# Mutating a minibinder against L-rhamnose mutarotase

The target is L-rhamnose mutarotase from *Oceaniferula marina*.

Target sequence: MHDKEGNPLPLVSRHMAATILKPEKEMDYRLLHQNMWQGVSETIGACKIPVFDLFLTEIDGQLIEIYYFDYVGSDLDASFKKMAADPITRRWWKLTDPCQSPLPGAPEGNNWRDCNPM

Starting minibinder: SKERARRLLEEFFRNPQRAKEFLERIANEEISDEEAIELAIDLKFALIDYGNSPDPEKRRKFREFLETDEGIMLFILLFIFL

Modelled complex:
Amino acid sequence: MHDKEGNPLPLVSRHMAATILKPEKEMDYRLLHQNMWQGVSETIGACKIPVFDLFLTEIDGQLIEIYYFDYVGSDLDASFKKMAADPITRRWWKLTDPCQSPLPGAPEGNNWRDCNPM
Amino acid sequence: SKERARRLLEEFFRNPQRAKEFLERIANEEISDEEAIELAIDLKFALIDYGNSPDPEKRRKFREFLETDEGIMLFILLFIFL
């Protein structure tokens, strides 16, 4: 795992999680993201987040929003765990409660249930 | 307002610590939840505009912000957790 100059590539971590999108917020969510992908995807692709995608699907009558992103850099997995415990992040999740509901198995105070990479 | 969000975002680009200070004000409840959500949505739209801009300077500012710890945090909160 080396670049063109022979240097070791940075570690890549994969991050994916899901939450329930409240149905009254579906149109707002779709409008917010409908024109995002062309330019934003190209721009962040040149940074530490080369892949970033959002998905919306329906399972058993519930709208499920899903994120996926790659991170290329230092130990984001440890940094992401610190971020999830940060009071800033936990307050932010309370702020977004009107839009989202936790899936079963989501950690306390976090609407997002992590997906384990295979 | 959109203009307020753009001015804040330009401040964050010049000094990423300002983004952390903004998030701390929300965490300390110095801004009402309604105002915080409204401003967060406006900031997200402003970032989308910079990322989609035909102006390469605006795209560069967005990329450089995302290379900072504060920028990554704000991006995750706005784009993943909002």

Every structure and every effect on binding described here is predicted by computation rather than measured.

## Helix 3 and its neighbors

What happens when the binder takes I to R at position 48 and F to M at position 81? Predicted affinity is about the same, so the starting design remains the baseline. R48 touches target M36, as isoleucine does. M81, in helix 5, keeps target W93 but gives up Y67, F80, T89 and W112. New contacts, including a backbone hydrogen bond to target W92, may compensate.

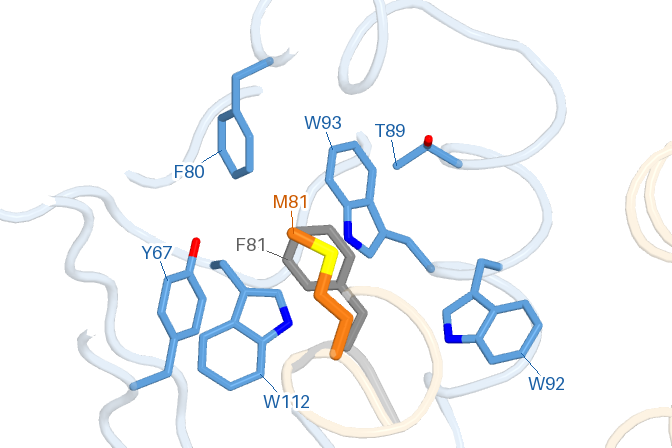
F to M at position 81 near target Y67, W92 and W93, with the old side chain gray, the new one orange and target residues blue. Throughout, dashed lines are the polar contacts of just the one model drawn; the description keeps to bonds found in a majority of the models.

How about G to Y at position 51 and L to Y at position 78? Predicted affinity is lower, and the variant has no reliable placement on the target. In the baseline, G51 makes a backbone hydrogen bond to target T43, and L78 rests on target W92. Either spot may lack room for a ring.

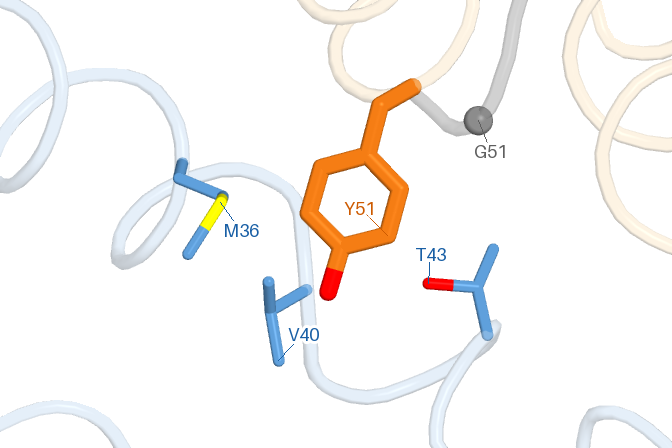
G to Y at position 51, beside target M36, V40 and T43.

What do A to V at position 36 and F to D at position 62 do? They are predicted to destabilize the complex, leaving its geometry uncertain. Binder A36 only grazes target L95, but F62, in helix 4, covers target V40, T43 and I44. Putting a charge against that largely nonpolar patch is plausibly costly.

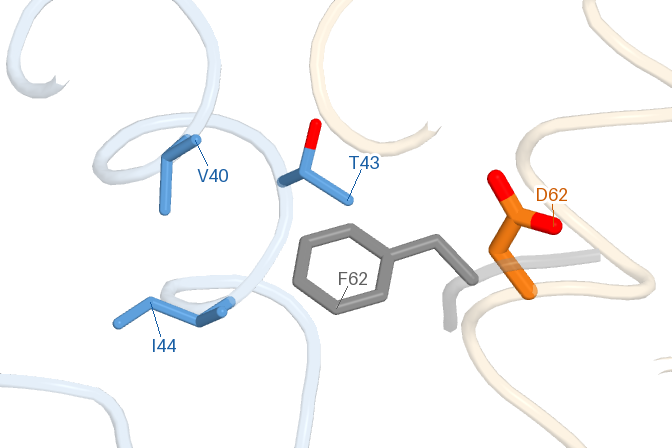
F to D at position 62, overlaid on the baseline complex near target V40, T43 and I44.

And I to K at position 37 with F to Y at position 45? Predicted affinity hardly moves, and the baseline stays. The original residues touch target L95 and L32 respectively, while neither replacement holds a lasting contact. The binder also sits differently, so this says little about either site.

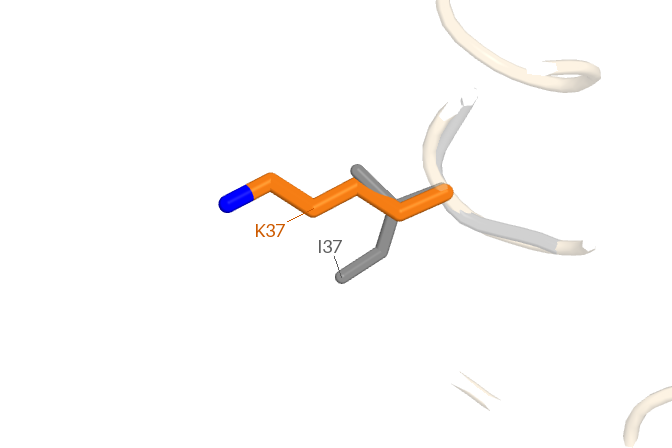
I to K at position 37, with the old binder overlaid on the variant and no target residue close enough to show.

## Around helix 5

What follows from L to R at position 23, R to Y at position 63 and I to P at position 80? Predicted affinity falls, and no dependable binding mode emerges. In the baseline, L23 meets target I88 and W92, R63 meets target T43 and C47, and I80 lies on target strand residues F52, Y67 and F69. A charge among nonpolar groups and a helix-breaking proline are both suspects.

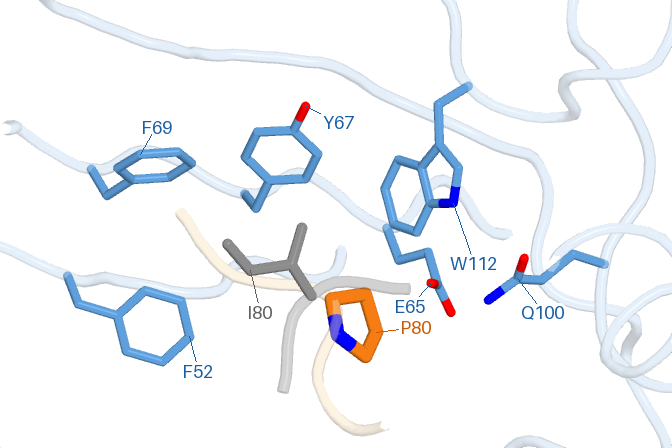
I to P at position 80, overlaid on the baseline complex near target F52, Y67 and F69.

What about L to I at position 23 and L to S at position 77? The pair is predicted to destabilize the complex, and the binder's placement is unclear. Isoleucine preserves the nonpolar character of position 23. Small, polar serine, however, probably cannot fill the space L77 occupies among target M83, T89 and W92.

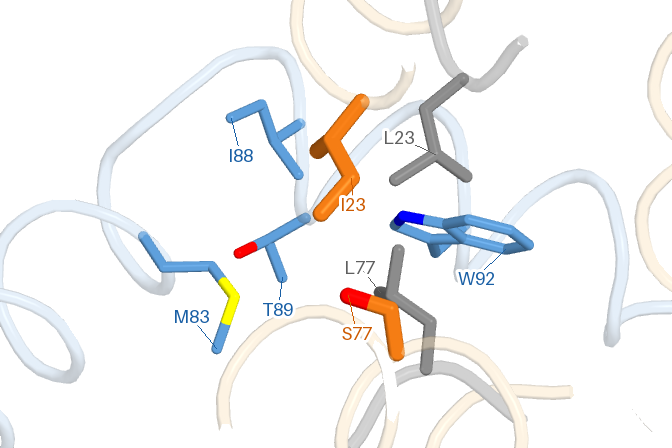
L to S at position 77 and L to I at position 23, with target M83, I88, T89 and W92.

How does the binder fare with K to I at position 44, F to S at position 45 and L to A at position 77? Predicted affinity is lower, with no trustworthy structure of the complex. Binder K44 and F45 normally touch target L32, and isoleucine cannot reproduce the lysine side chain's hydrogen bonding to target H33. Both variants that shrink L77 lose ground, suggesting its bulk matters, though neither isolates it.

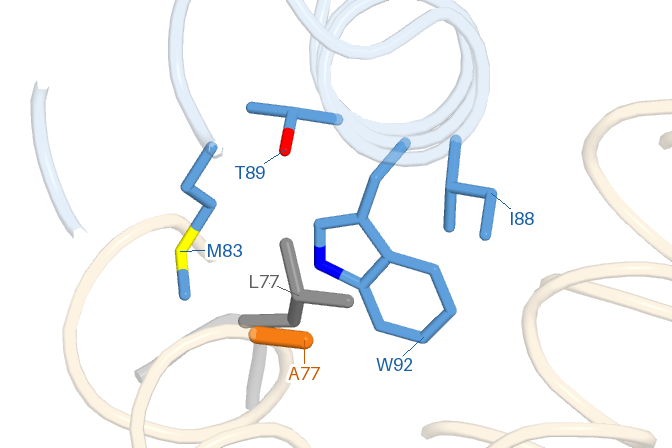
L to A at position 77, among target M83, I88, T89 and W92.

What comes of D to S at position 33 and L to F at position 78? The complex is predicted to be less stable, and its arrangement is unresolved. Binder D33 forms a salt bridge with target R91, which neutral serine cannot do. Phenylalanine, like tyrosine earlier, may also crowd target W92.

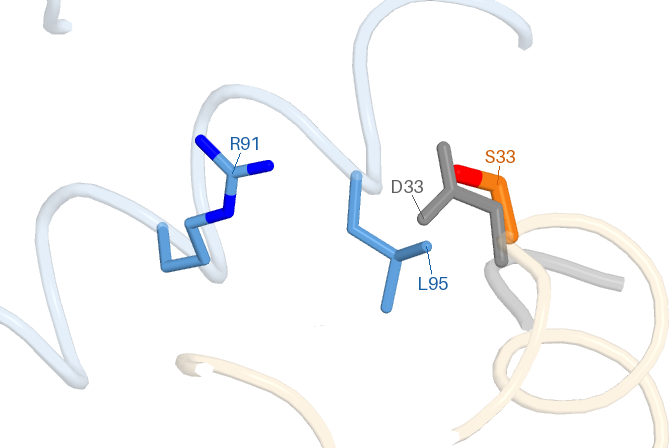
D to S at position 33, next to target R91 and L95.

Do M to F at position 73 and F to L at position 79 make a difference? Predicted affinity is essentially unchanged, and neither is adopted. Binder F73 keeps target M83 and I88 and adds D86, while L79 retains target M36 and F52. Both sites seem to tolerate another hydrophobic shape.

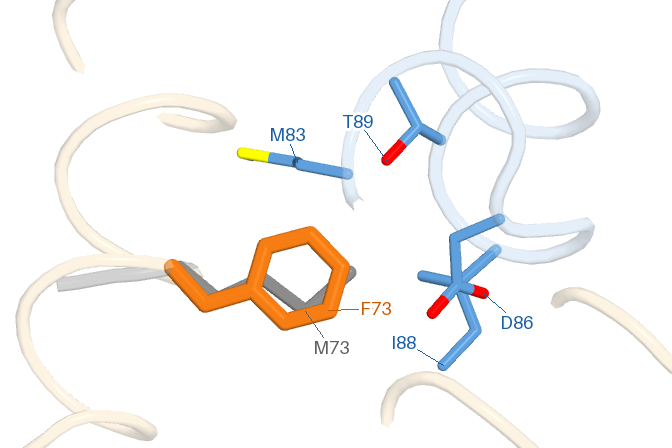
M to F at position 73, near target M83, D86, I88 and T89.

What of L to K at position 66, I to L at position 76 and L to Q at position 82? Predicted affinity drops, and the docking is uncertain. In the baseline, L66 contacts target I44, I76 contacts target F80 and M83, and L82 merely brushes the target. Two mutations make nonpolar residues polar or charged and the third changes shape, so the cause cannot be singled out.

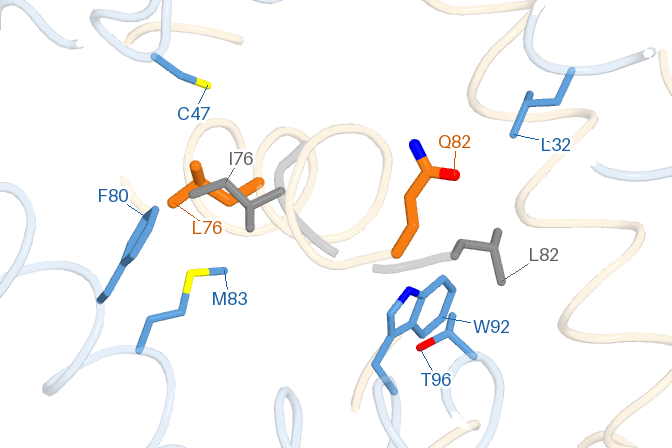
L to Q at position 82 and I to L at position 76, with target F80, M83, W92 and T96.

## Helix 3 and the strand surface

What is the effect of I to N at position 48 and N to Q at position 52? Predicted affinity is higher, and this variant becomes the baseline. N48 still touches target M36. Q52 rests on target G39, without asparagine's hydrogen bonds to the backbone of target N35, G39 and V40. Those local changes do not explain the gain, although binder K20, I41 and F45 pick up target I88, L32 and M36 respectively.

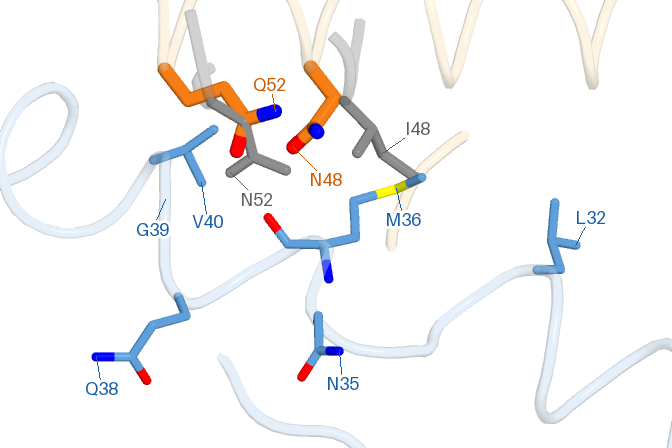
N to Q at position 52 and I to N at position 48, along target N35, M36, G39 and V40.

How do I to H at position 72 and I to E at position 80 play out? Predicted affinity is far lower, with no credible docked structure. Baseline I72 touches target I49, and I80 faces the rings of target F52, Y67 and F69. Burying a carboxylate there would mean stripping its water with little in return, a likely contributor.

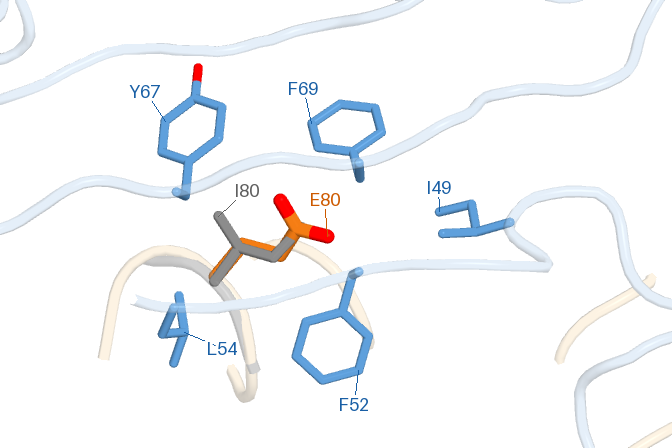
I to E at position 80, overlaid on the baseline complex near target I49, F52, Y67 and F69.

And A to T at position 36 with N to M at position 48? They are predicted to destabilize the complex greatly, leaving the binder's position in doubt. Binder N48 touches target M36, but so do isoleucine and arginine, so that contact explains little. Threonine, like valine earlier, branches close to the backbone and may suit the helix near target L95 less well than alanine.

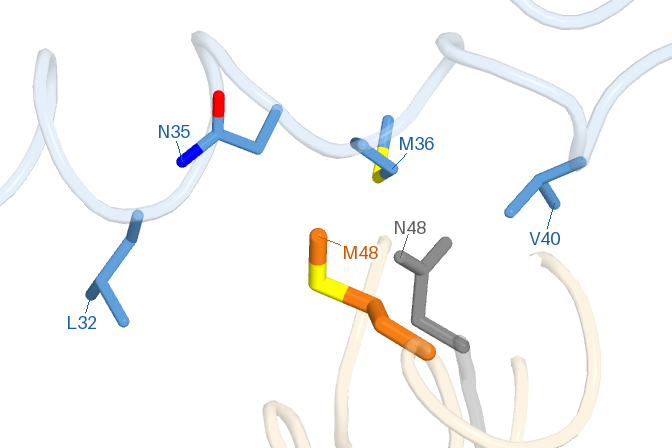
N to M at position 48, near target L32, N35, M36 and V40.

What happens with I to M at position 37 and F to R at position 45? The pair is predicted to stabilize the complex and is carried forward. Where isoleucine now only skims target L95, the longer M37 lies against both L95 and T96, and binder A36 also settles on L95. R45 keeps target L32 but loses M36. Better packing near L95 is a plausible source of the gain.

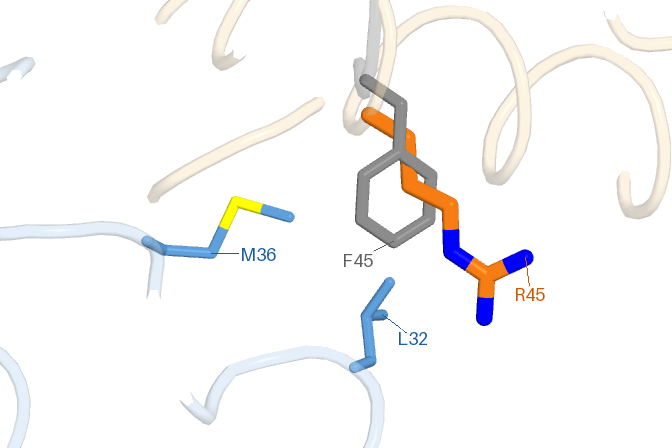
F to R at position 45, beside target L32 and M36.

What about K to Y at position 20 and M to N at position 37? Predicted affinity falls sharply. Binder Y20, in helix 2, makes fuller contact with target I88 than lysine does, but short, polar N37 loses target T96 and scarcely reaches L95. That loss may matter here, although the earlier variant with K37, docked differently, does without these contacts.

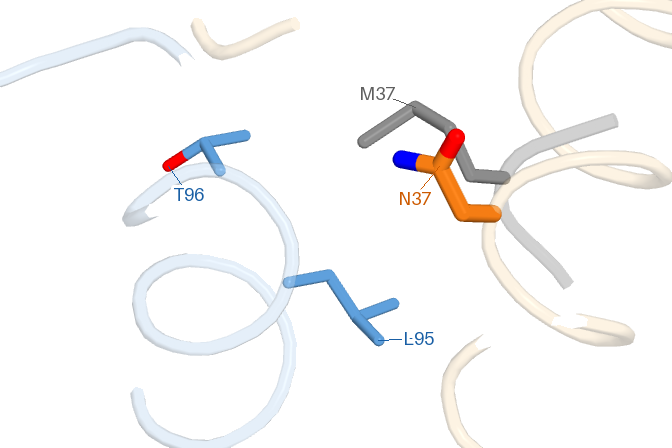
M to N at position 37, facing target L95 and T96.

What do L to M at position 47, F to V at position 79 and I to M at position 80 bring? Predicted affinity is much higher, and all three enter the baseline. M47 reaches target W37, whereas leucine has no steady partner. V79 trades target M36 for W37 while keeping F52, and M80 retains target F52, Y67 and F69. Binder N48 also packs against W37 and hydrogen-bonds to its backbone. Enclosing this large tryptophan probably helps, though no mutation can take sole credit.

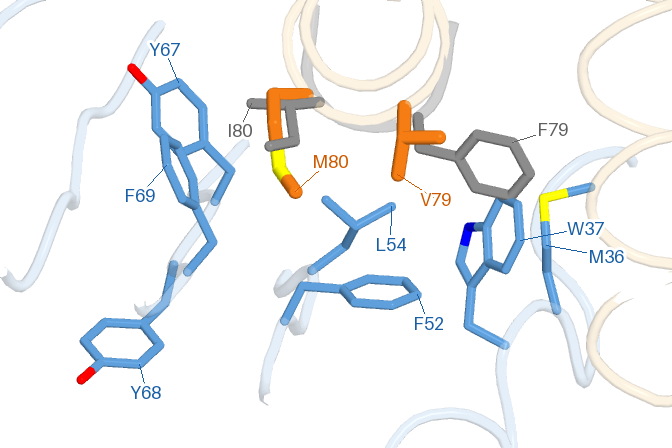
I to M at position 80 and F to V at position 79, near target W37, F52, Y67 and F69.

## The target loops facing helices 3 and 4

What if R to F at position 45, M to L at position 47 and Q to N at position 52 restore the original residues? Predicted affinity is lower. Binder F45 regains target M36, and L47 still touches target W37. Baseline Q52 now hydrogen-bonds to the backbone of target N35 and Q38, while N52 bonds to G39 and V40 instead. Binder R63 loses its backbone bond to target I44 and its contacts with G45 and A46, which may contribute.

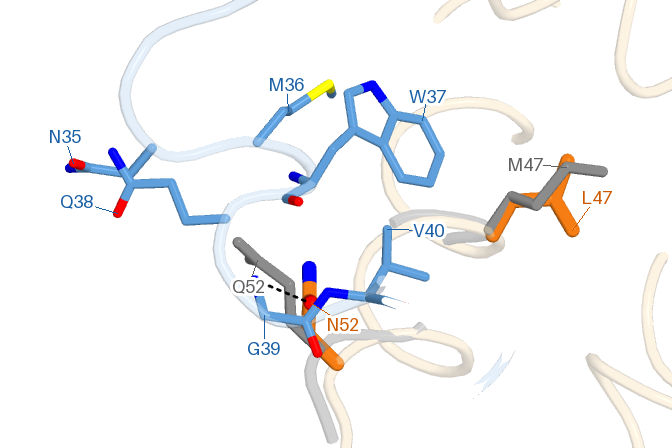
Q to N at position 52 and M to L at position 47, along target N35, W37, Q38, G39 and V40.

Do K to T at position 20 and E to D at position 67 matter? Predicted affinity stays level, so the baseline is kept. Binder T20 lets go of target I88, suggesting that this contact is dispensable. D67, like glutamate, touches target C47 and hydrogen-bonds to the backbone of K48.

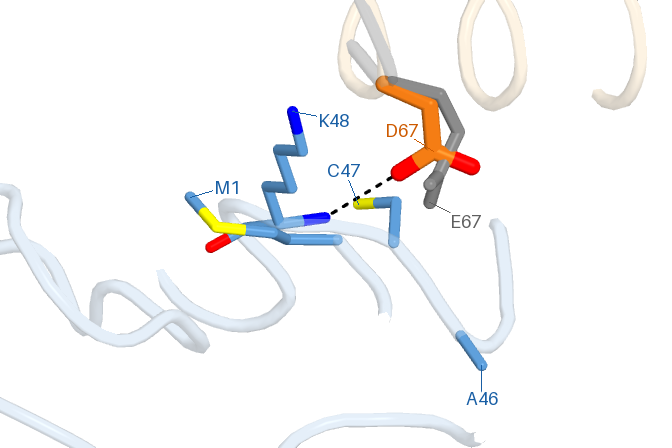
E to D at position 67, near target A46, C47 and K48.

What results from Q to A at position 52 and R to E at position 59? The variant is predicted to destabilize the complex severely and is set aside. Binder A52 touches target G39 but has no amide for the backbone of N35 and Q38, and binder N48 loses its packing on target W37. E59 gains contact with target T43, which arginine barely reaches. A looser hold on the loop is a reasonable explanation, though the charge reversal could also count.

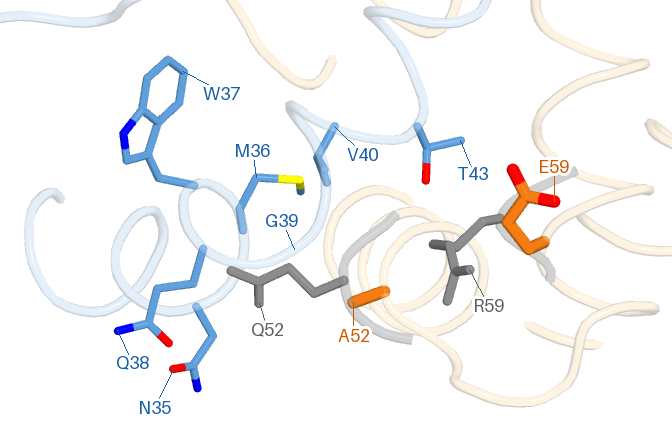
Q to A at position 52 and R to E at position 59, with target N35, W37, Q38, G39 and T43.

## The whole interface

The best design carries M37, R45, M47, N48, Q52, V79 and M80. Its predicted affinity is far higher than the starting design's, and its interface is modelled with confidence.

Final sequence: SKERARRLLEEFFRNPQRAKEFLERIANEEISDEEAMELAIDLKRAMNDYGQSPDPEKRRKFREFLETDEGIMLFILLVMFL

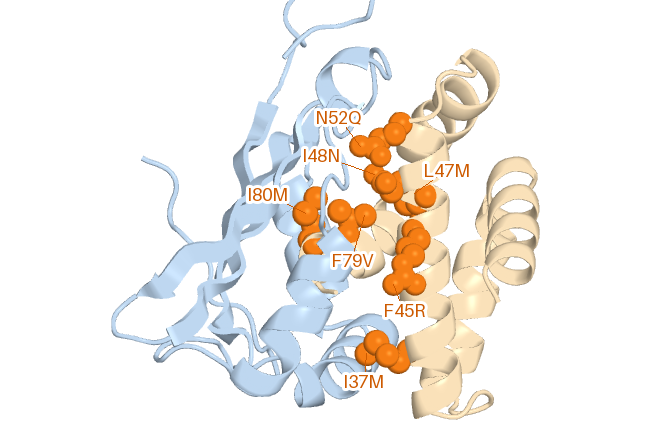
The final complex, with the target pale blue, the binder pale orange and side chains that differ from the start as orange spheres.

The predictions favor a hydrophobic helix 5, with leucines at binder positions 77 and 78 against target W92, methionine at 80 on target F52, Y67 and F69, and nonpolar residues at 72, 73 and 76. They also favor surrounding target W37 with binder M47, N48, F62 and V79, and covering target L95 with a small residue at 36 and a long, nonpolar one at 37.

Polar contacts complete the modelled fit: binder amides at 48 and 52 bond to the backbone of the target's N35 to Q38 loop, binder R63 and an acid at 67 bond to the backbone of target I44 and K48, and binder D33 pairs with target R91.

Because mutations always come in groups, the cautions are inferences. The predictions disfavor proline or a charge at binder position 80, aspartate at 62, small residues at 77, rings at 51 or 78, valine or threonine at 36, and removing the acid at 33 or the amide at 52.